Student: The target is a DUF7572 domain-containing protein from Rhodococcus: MPTATRIGTDIGGYAGVAHHYRLSEPLDGHDLVVVFAVDMPGTQHDETVIVGAREDGSAHLMNRLPGSLVGWADHEKALALAGYNVVDAVPDEGTSVDV

The starting binder is an antibody Fv: VH: QVQLVQSGAEVKKPGASVKVSCKASGYTFTDYGMHWVRQAPGQGLEWIGYIDKDSDVTYYNQKFKNRVTMTRDTSTSTAYMELSRLRSEDTAVYYCARLDLDEDDDDEAMDIWGQGTTLTVSS VL: DIQMTQSPSSLSASVGDRVTITCKASQSEKYKYLNSYNWYQQKPGKAPKLLIYAASNLQSGVPSRFSGSGSGTDFTLTISPVQAEDFATYYCQQMVLTVSTFGAGTKLELK

Co-folded model of the target and the binder:
């Protein structure tokens, strides 16, 4: 199963809580994504959005990627809908769990 | 040549509905989403909403809450906007506009516009 | 809510002049990585035409006398030199994940 490794937490520049991920396989040509949950201004929708991103966390494409959804969800749920299992970048010391 | 051709002018009474069509040609219809924008006489541009290229998901300006419906028919390359419970202040020219989202250019703009459809709402 | 404040509402110029139209976004820092800024020209009885996308990129087929600049909250369209065919109304636009807001427009009248 493809993985999404969190490489940045609560990064700025997005309308909501945004996390930055590296993908083991590209999502519509993007190796890096940001996932954020937002109440979009001027619309009727709460959303969880995946956008293509650069190494510095800036958005590469201002378009909703697969896994983006209407309604409030968490970051892992959106990436799971896109086909990715979320993993942490920093392993837990003294255990053999895969995080 | 890329173009958007809209349906003809409409005259309606208050309380009626209108459905405007926008037929695309010269490009792959399913690669682009569609915006709708209106312009009242002597006024500026007002965004109505957007229908996404990959799904039935629509995004509407809250001003038009529960009065607007956007659909499309990929077999005829045609987008539709229906506005219900019409009022005299809905008198405007209605435009469809293609959303250009180019991943390589970080491009998000309305690059191709229809010719406009004039709606007159009067008693 | 996102607002685009466009100024001036109208201006007059002679052929050969340099003109500047400005827009100010009310919340561009809040959406730093999500927004895009565009400029459109509209002649009477015609649909708008895209001039500038992503603040400073000239759309294909648009003469090089048009230029866009700006960052943060302040954006500028410059026409230099103005030609007779540039009589029109100009609109700025902010887009945030396809949600669009237009400025009120600037009417350019040739003297």

Where do they meet?

Tutor: The site includes target Phe36 and Val49 on strands, and loops around Gly13, Met40 and Met62, with charges at Glu47, Arg54 and Arg64. Binder residues carry a VH or VL label, and numbering is sequential along each chain. All structures and binding effects here are computed, not measured.

Student: The first candidate is VL Leu97Phe, in CDR-L3. The leucine rests against target Phe36, Met40, Val49 and Met62, and its backbone hydrogen-bonds to Arg64. Is the variant predicted to bind worse?

Tutor: No, far better, and it becomes the parent sequence. The phenylalanine touches target Phe36, Val49, Met62 and Arg64, without the Met40 contact or the hydrogen bond. VH Asp52 gains a salt bridge to target Arg64, and VH Lys53 a hydrogen bond to target Asn63. The larger ring probably fills this hydrophobic patch more fully.

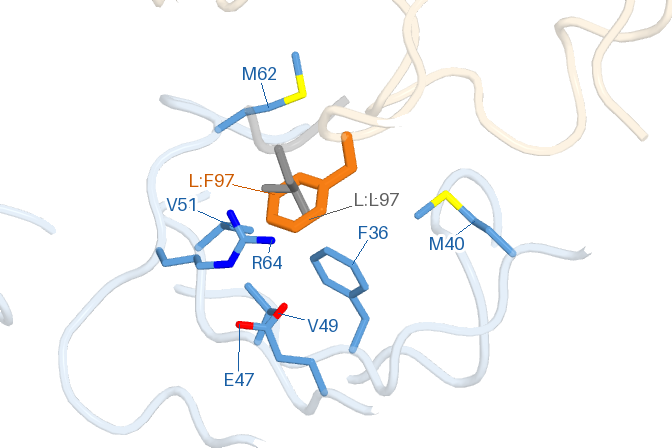
VL Leu97Phe, with the old side chain gray, the new one orange, and target residues including Phe36, Val49, Met62 and Arg64 blue. The close-ups each come from a single predicted structure, whose polar contacts are dashed; the discussion ignores those that don't recur across predictions.

Student: VL Phe97Val replaces that ring against target Phe36, Val49, Met62 and Arg64. Is predicted binding tighter or looser than the parent sequence's?

Tutor: Much looser. No reliable bound arrangement emerges, so there are no new contacts to describe. Valine is hydrophobic too, but likely too short to span the patch.

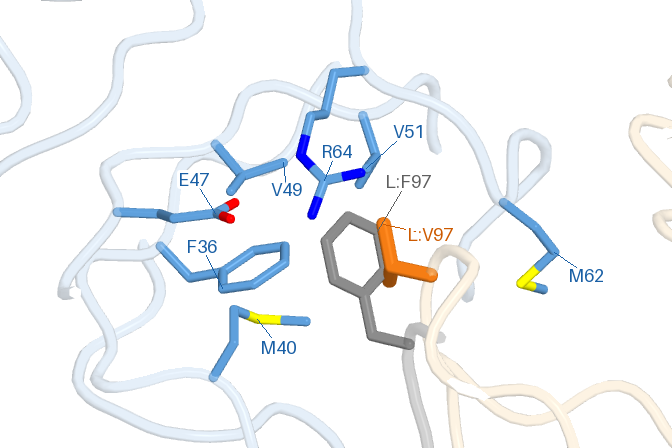
VL Phe97Val, with target Phe36, Val49, Met62 and Arg64.

Student: VL Lys30Gln changes a CDR-L1 lysine that only grazes target Gly13 and Tyr14. Does it strengthen or weaken the modelled complex?

Tutor: Neither, so the lysine stays. Glutamine skims the same residues, suggesting that the charge matters little at this edge.

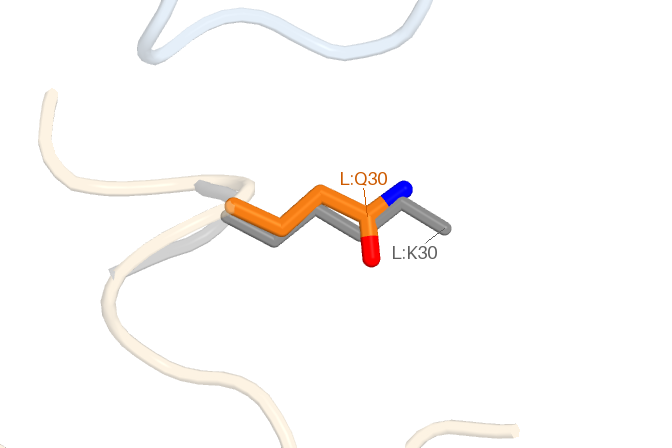
VL Lys30Gln, with no target residue near enough to draw.

Student: VL Tyr33, in CDR-L1, lies against target Gly12, Gly13, Tyr14, Gly57 and Ser58, with a backbone-to-backbone hydrogen bond to Gly13. Is VL Tyr33Glu expected to bind worse?

Tutor: Yes, far worse, and its placement on the target is uncertain. Glycines leave their backbone exposed for a flat ring to cover. Glutamate probably covers it poorly, and its charge is costly to bury.

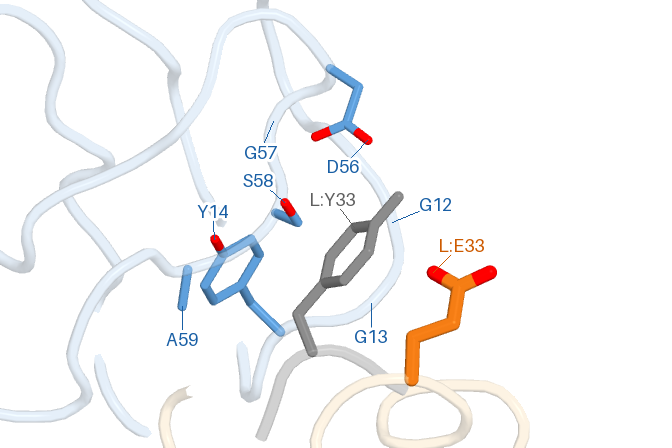
VL Tyr33Glu laid onto the parent sequence's pose, with target Gly12, Gly13, Tyr14, Gly57 and Ser58.

Student: VL Asn35, also in CDR-L1, just brushes target Met62. Is VL Asn35Thr predicted to bind more tightly or more loosely?

Tutor: Neither; it does about as well and is not kept. Threonine brushes the same methionine, apparently too lightly to matter.

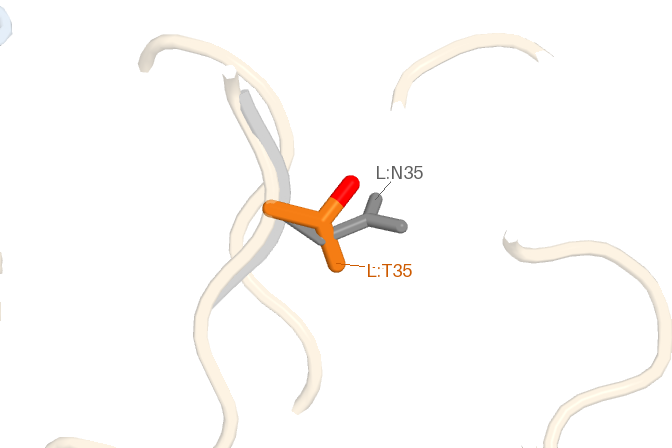
VL Asn35Thr, with no target residue close enough to show.

Student: Next is VH Leu101Ile + VL Tyr33His. The CDR-H3 leucine touches target Asn63, and the tyrosine covers the target surface around Gly13 and Ser58. Does the pair strengthen or weaken the complex?

Tutor: It weakens it greatly in the prediction. Isoleucine meets target Leu61 and Met62 instead. Histidine keeps the backbone bond but loses target Gly12 and Gly57, and VH Asp52 stops packing against target Arg64. This candidate alone cannot divide the blame between the mutations.

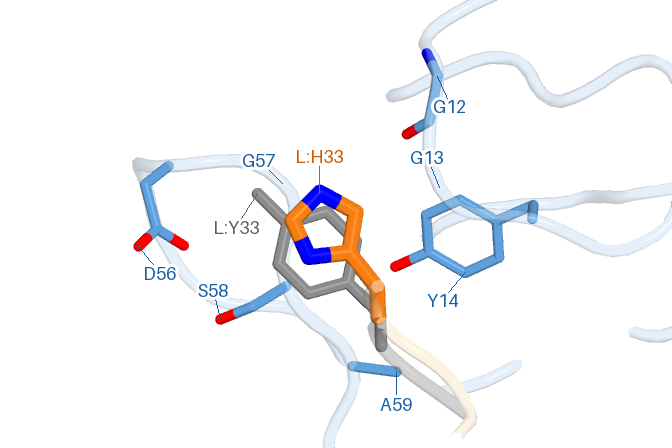
VL Tyr33His, with target Gly12, Gly13, Tyr14, Gly57 and Ser58.

Student: VL Tyr33Leu puts an aliphatic side chain where the ring covers those target glycines. Is it expected to bind worse?

Tutor: Yes, by a wide margin. Leucine retains target Gly13, Tyr14, Ser58 and the backbone bond, but misses Gly12 and Gly57. Hydrophobicity alone seems no substitute for a broad, flat ring.

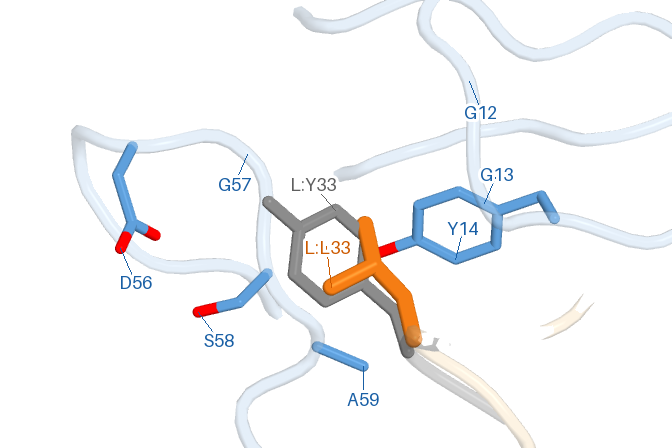
VL Tyr33Leu, beside target Gly12, Gly13, Tyr14, Gly57 and Ser58.

Student: What about VL Tyr33His alone, on that same glycine-rich surface? Is modelled binding tighter or looser?

Tutor: Looser. Histidine keeps the same contacts as leucine, and VH Asp52 again loses its packing against target Arg64. The penalty is milder than with leucine or glutamate, perhaps because a small ring partly replaces tyrosine. It is also milder than the paired candidate's, suggesting that VH Leu101Ile adds harm there.

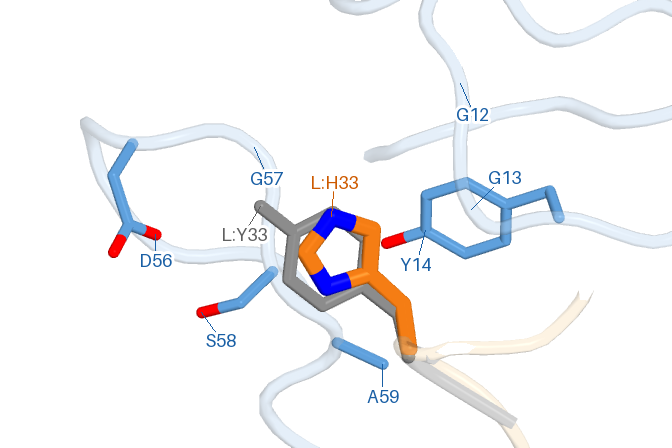
VL Tyr33His, near target Gly12, Gly13, Tyr14, Gly57 and Ser58.

Student: VH Asp52 in CDR-H2 packs against target Arg64 and forms a salt bridge with it. VH Asp106 in CDR-H3 pairs with target Arg54 and touches His60. Does VH Asp52Glu + VH Asp106Lys strengthen or weaken the predicted complex?

Tutor: It weakens it. Glutamate keeps its salt bridge but loses the packing. Lysine touches target Ala59 and Met62, and the Arg54 bridge is gone. Reversing a charge near arginine is a plausible cost, though neither mutation is isolated.

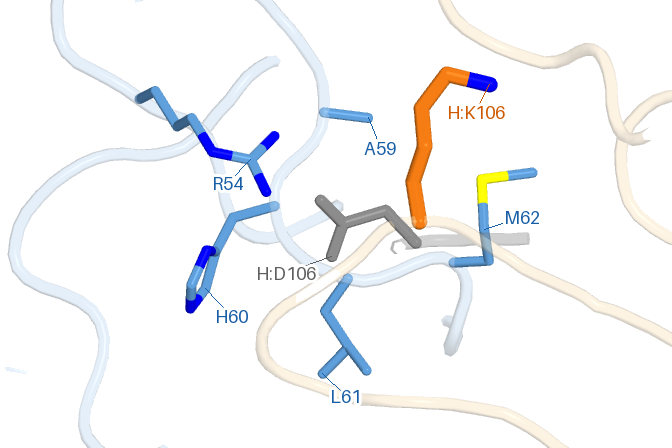
VH Asp106Lys, with target Arg54, Ala59, His60 and Met62.

Student: VL Leu34, in CDR-L1, nestles among target Tyr14, Ala15, Phe36 and Met62. Is VL Leu34Arg predicted to bind worse?

Tutor: Yes, much worse, with no dependable binding geometry. This largely nonpolar recess probably has neither the room for arginine nor a partner for its charge.

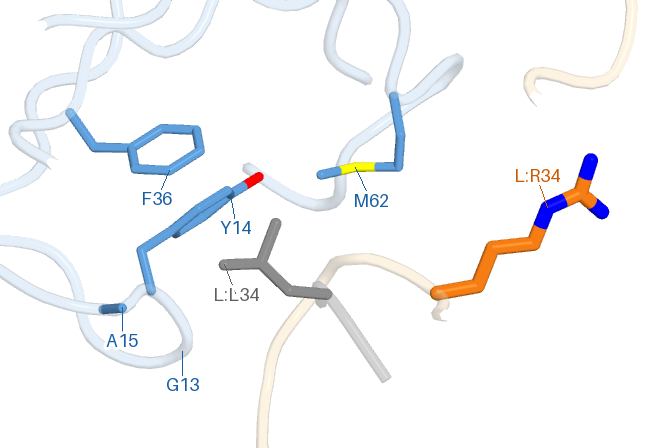
VL Leu34Arg, with target Tyr14, Ala15, Phe36 and Met62.

Student: VH Asp106Trp + VL Phe97Tyr changes both the aspartate paired with target Arg54 and the ring on target Phe36, Val49, Met62 and Arg64. Is computed binding tighter or looser?

Tutor: Looser. Tryptophan meets target Val51, Ala59, Leu61 and Met62, while VH Asp105 takes over the bridge to target Arg54. Tyrosine touches target Phe36, Val38 and Met62 and hydrogen-bonds to Glu47 and Arg64, but leaves Val49. VL Leu34 also loses target Met62. Burying a hydroxyl or accommodating tryptophan may cost more than the new contacts return; either mutation could be responsible.

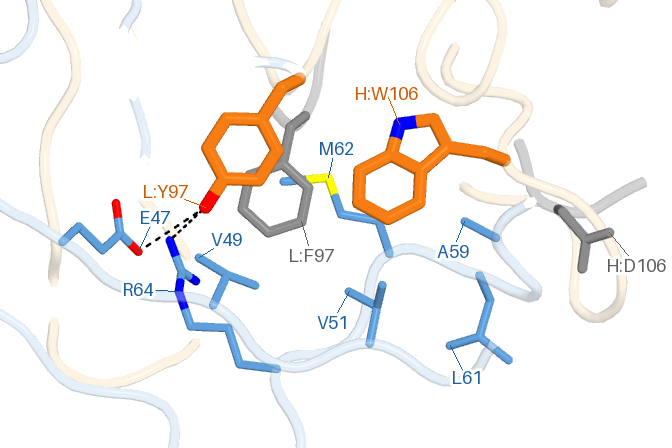
VH Asp106Trp + VL Phe97Tyr, with target Glu47, Val49, Val51, Leu61, Met62 and Arg64.

Student: VL Tyr31, in CDR-L1, leans on target Ala15. Does VL Tyr31Ile strengthen or weaken the complex?

Tutor: It is predicted to weaken it sharply. Isoleucine still touches target Ala15, but VL Leu34 trades that alanine for target Ala59, and VL Lys32 settles against target Gly13. The branched side chain may shift the loop, though these contacts hardly explain so large a drop.

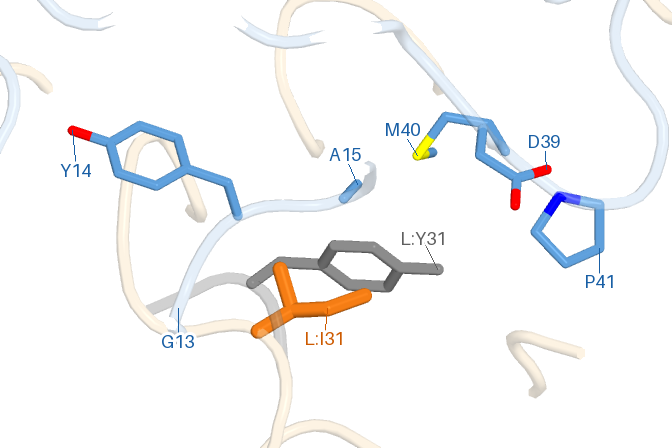
VL Tyr31Ile, with target Ala15, Met40 and Pro41.

Student: VL Tyr31His changes the same tyrosine on target Ala15. Is it expected to bind worse?

Tutor: Yes, though less severely than isoleucine. Histidine keeps target Ala15, and VL Phe97 gains target Val51, but packing is lost between VL Val99 and target Met40 and between VH Asp52 and target Arg64. A flat ring may help seat the loop, with tyrosine's serving better.

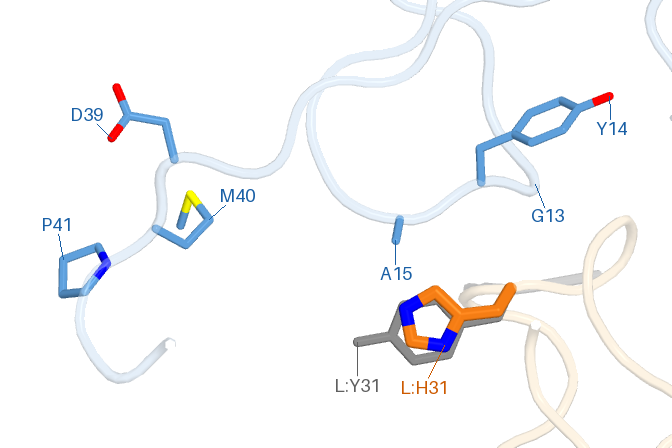
VL Tyr31His, beside target Ala15, Met40 and Pro41.

Student: VL Thr98, in CDR-L3, has no consistent contact with the target. Is VL Thr98Ser predicted to bind more tightly or more loosely?

Tutor: More tightly, so it joins VL Leu97Phe in the parent sequence. Serine makes no lasting contact either, and VL Phe97 loses target Met62, so the contacts do not explain the gain. Removing a methyl group might let the loop sit more comfortably.

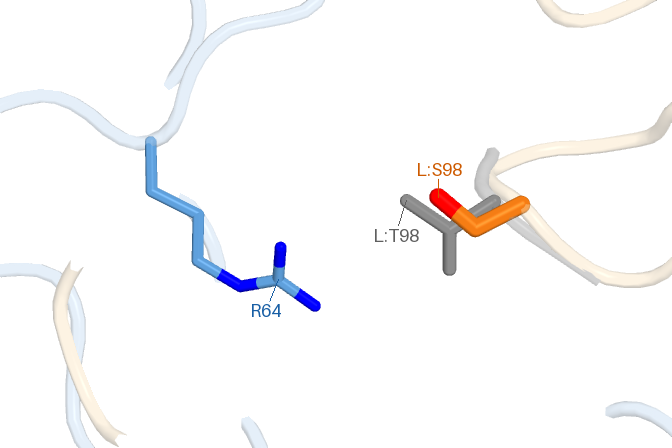
VL Thr98Ser, with target Arg64.

Student: VH Leu99, in CDR-H3, also lacks a regular partner on the target. Does VH Leu99Asp strengthen or weaken the modelled complex?

Tutor: It does neither, and leucine stays. Aspartate finds no partner of its own. VH Tyr60 gains target Gln44 while VH Leu101 loses target Asn63, changes that may offset each other.

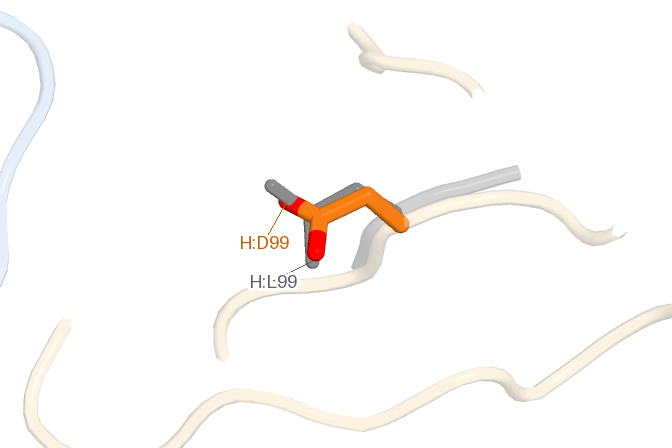
VH Leu99Asp, with no target residue near enough to appear.

Student: Consider VH Asp107Gly + VL Asn35Thr. The CDR-H3 aspartate grazes target Met62, while the asparagine now has no persistent contact. Is this candidate predicted to bind worse?

Tutor: No, better, and both mutations enter the parent sequence. Glycine has no stable contact, and threonine brushes target Met62. VL Phe97 regains target Met62, and VH Tyr59 gains target Met40. Since VL Asn35Thr alone is neutral in an earlier parent sequence, the glycine may be what helps, through flexibility or one less charge in an acidic loop. A joint effect remains possible.

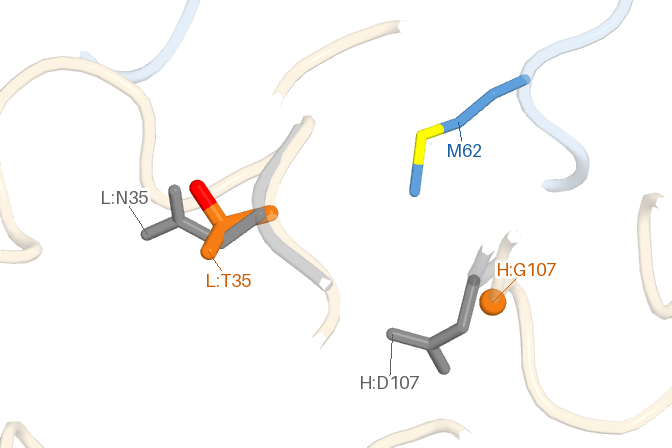
VH Asp107Gly + VL Asn35Thr, with target Met62.

Student: VL Phe97 now touches target Phe36, Met40, Val49, Met62 and Arg64. With VL Phe97Leu, is predicted binding tighter or looser?

Tutor: Far looser, so phenylalanine stays. Leucine keeps target Val49, Met62 and Arg64, adding a backbone hydrogen bond to the arginine, but loses Phe36 and Met40. VH Tyr59 gains packing against target Glu47 and Arg64, while VH Asp52 loses its salt bridge. Again, the ring seems both to fill the patch and to support that bridge.

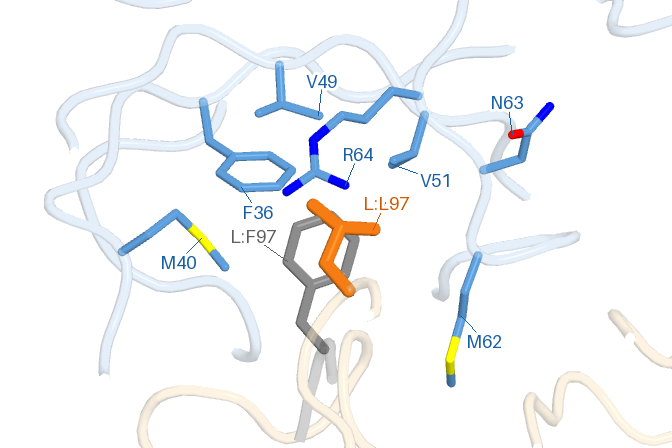
VL Phe97Leu, with target Phe36, Met40, Val49, Met62 and Arg64.

Student: Which candidate ranks best overall?

Tutor: The one carrying VH Asp107Gly + VL Asn35Thr + VL Leu97Phe + VL Thr98Ser. It is predicted to bind far better than the start, with a confidently modelled interface. Its sequence is: VH: QVQLVQSGAEVKKPGASVKVSCKASGYTFTDYGMHWVRQAPGQGLEWIGYIDKDSDVTYYNQKFKNRVTMTRDTSTSTAYMELSRLRSEDTAVYYCARLDLDEDDDGEAMDIWGQGTTLTVSS VL: DIQMTQSPSSLSASVGDRVTITCKASQSEKYKYLTSYNWYQQKPGKAPKLLIYAASNLQSGVPSRFSGSGSGTDFTLTISPVQAEDFATYYCQQMVFSVSTFGAGTKLELK

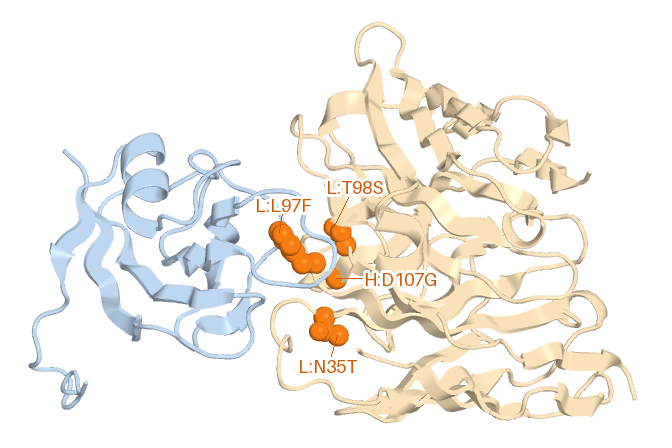
The whole final complex, with the target pale blue, the binder pale orange and side chains that differ from the start as orange spheres.

Student: So what does this target want from a binder?

Tutor: The predictions favor phenylalanine at VL 97, against target Phe36, Val49 and Met62, with nonpolar VL Leu34 alongside. They favor tyrosine at VL 33 over the target's glycine-rich surface, and at VL 31 beside target Ala15. Around that core, VH Asp52 and VH Asp106 pair with target Arg64 and Arg54, though the case for keeping them rests on combined mutations. Serine at VL 98 is favored, as is glycine at VH 107 together with threonine at VL 35, despite little direct contact.

The predictions argue against smaller aliphatic residues at VL 97, glutamate at VL 33, arginine at VL 34, and replacing either tyrosine with histidine or, above all, an aliphatic side chain.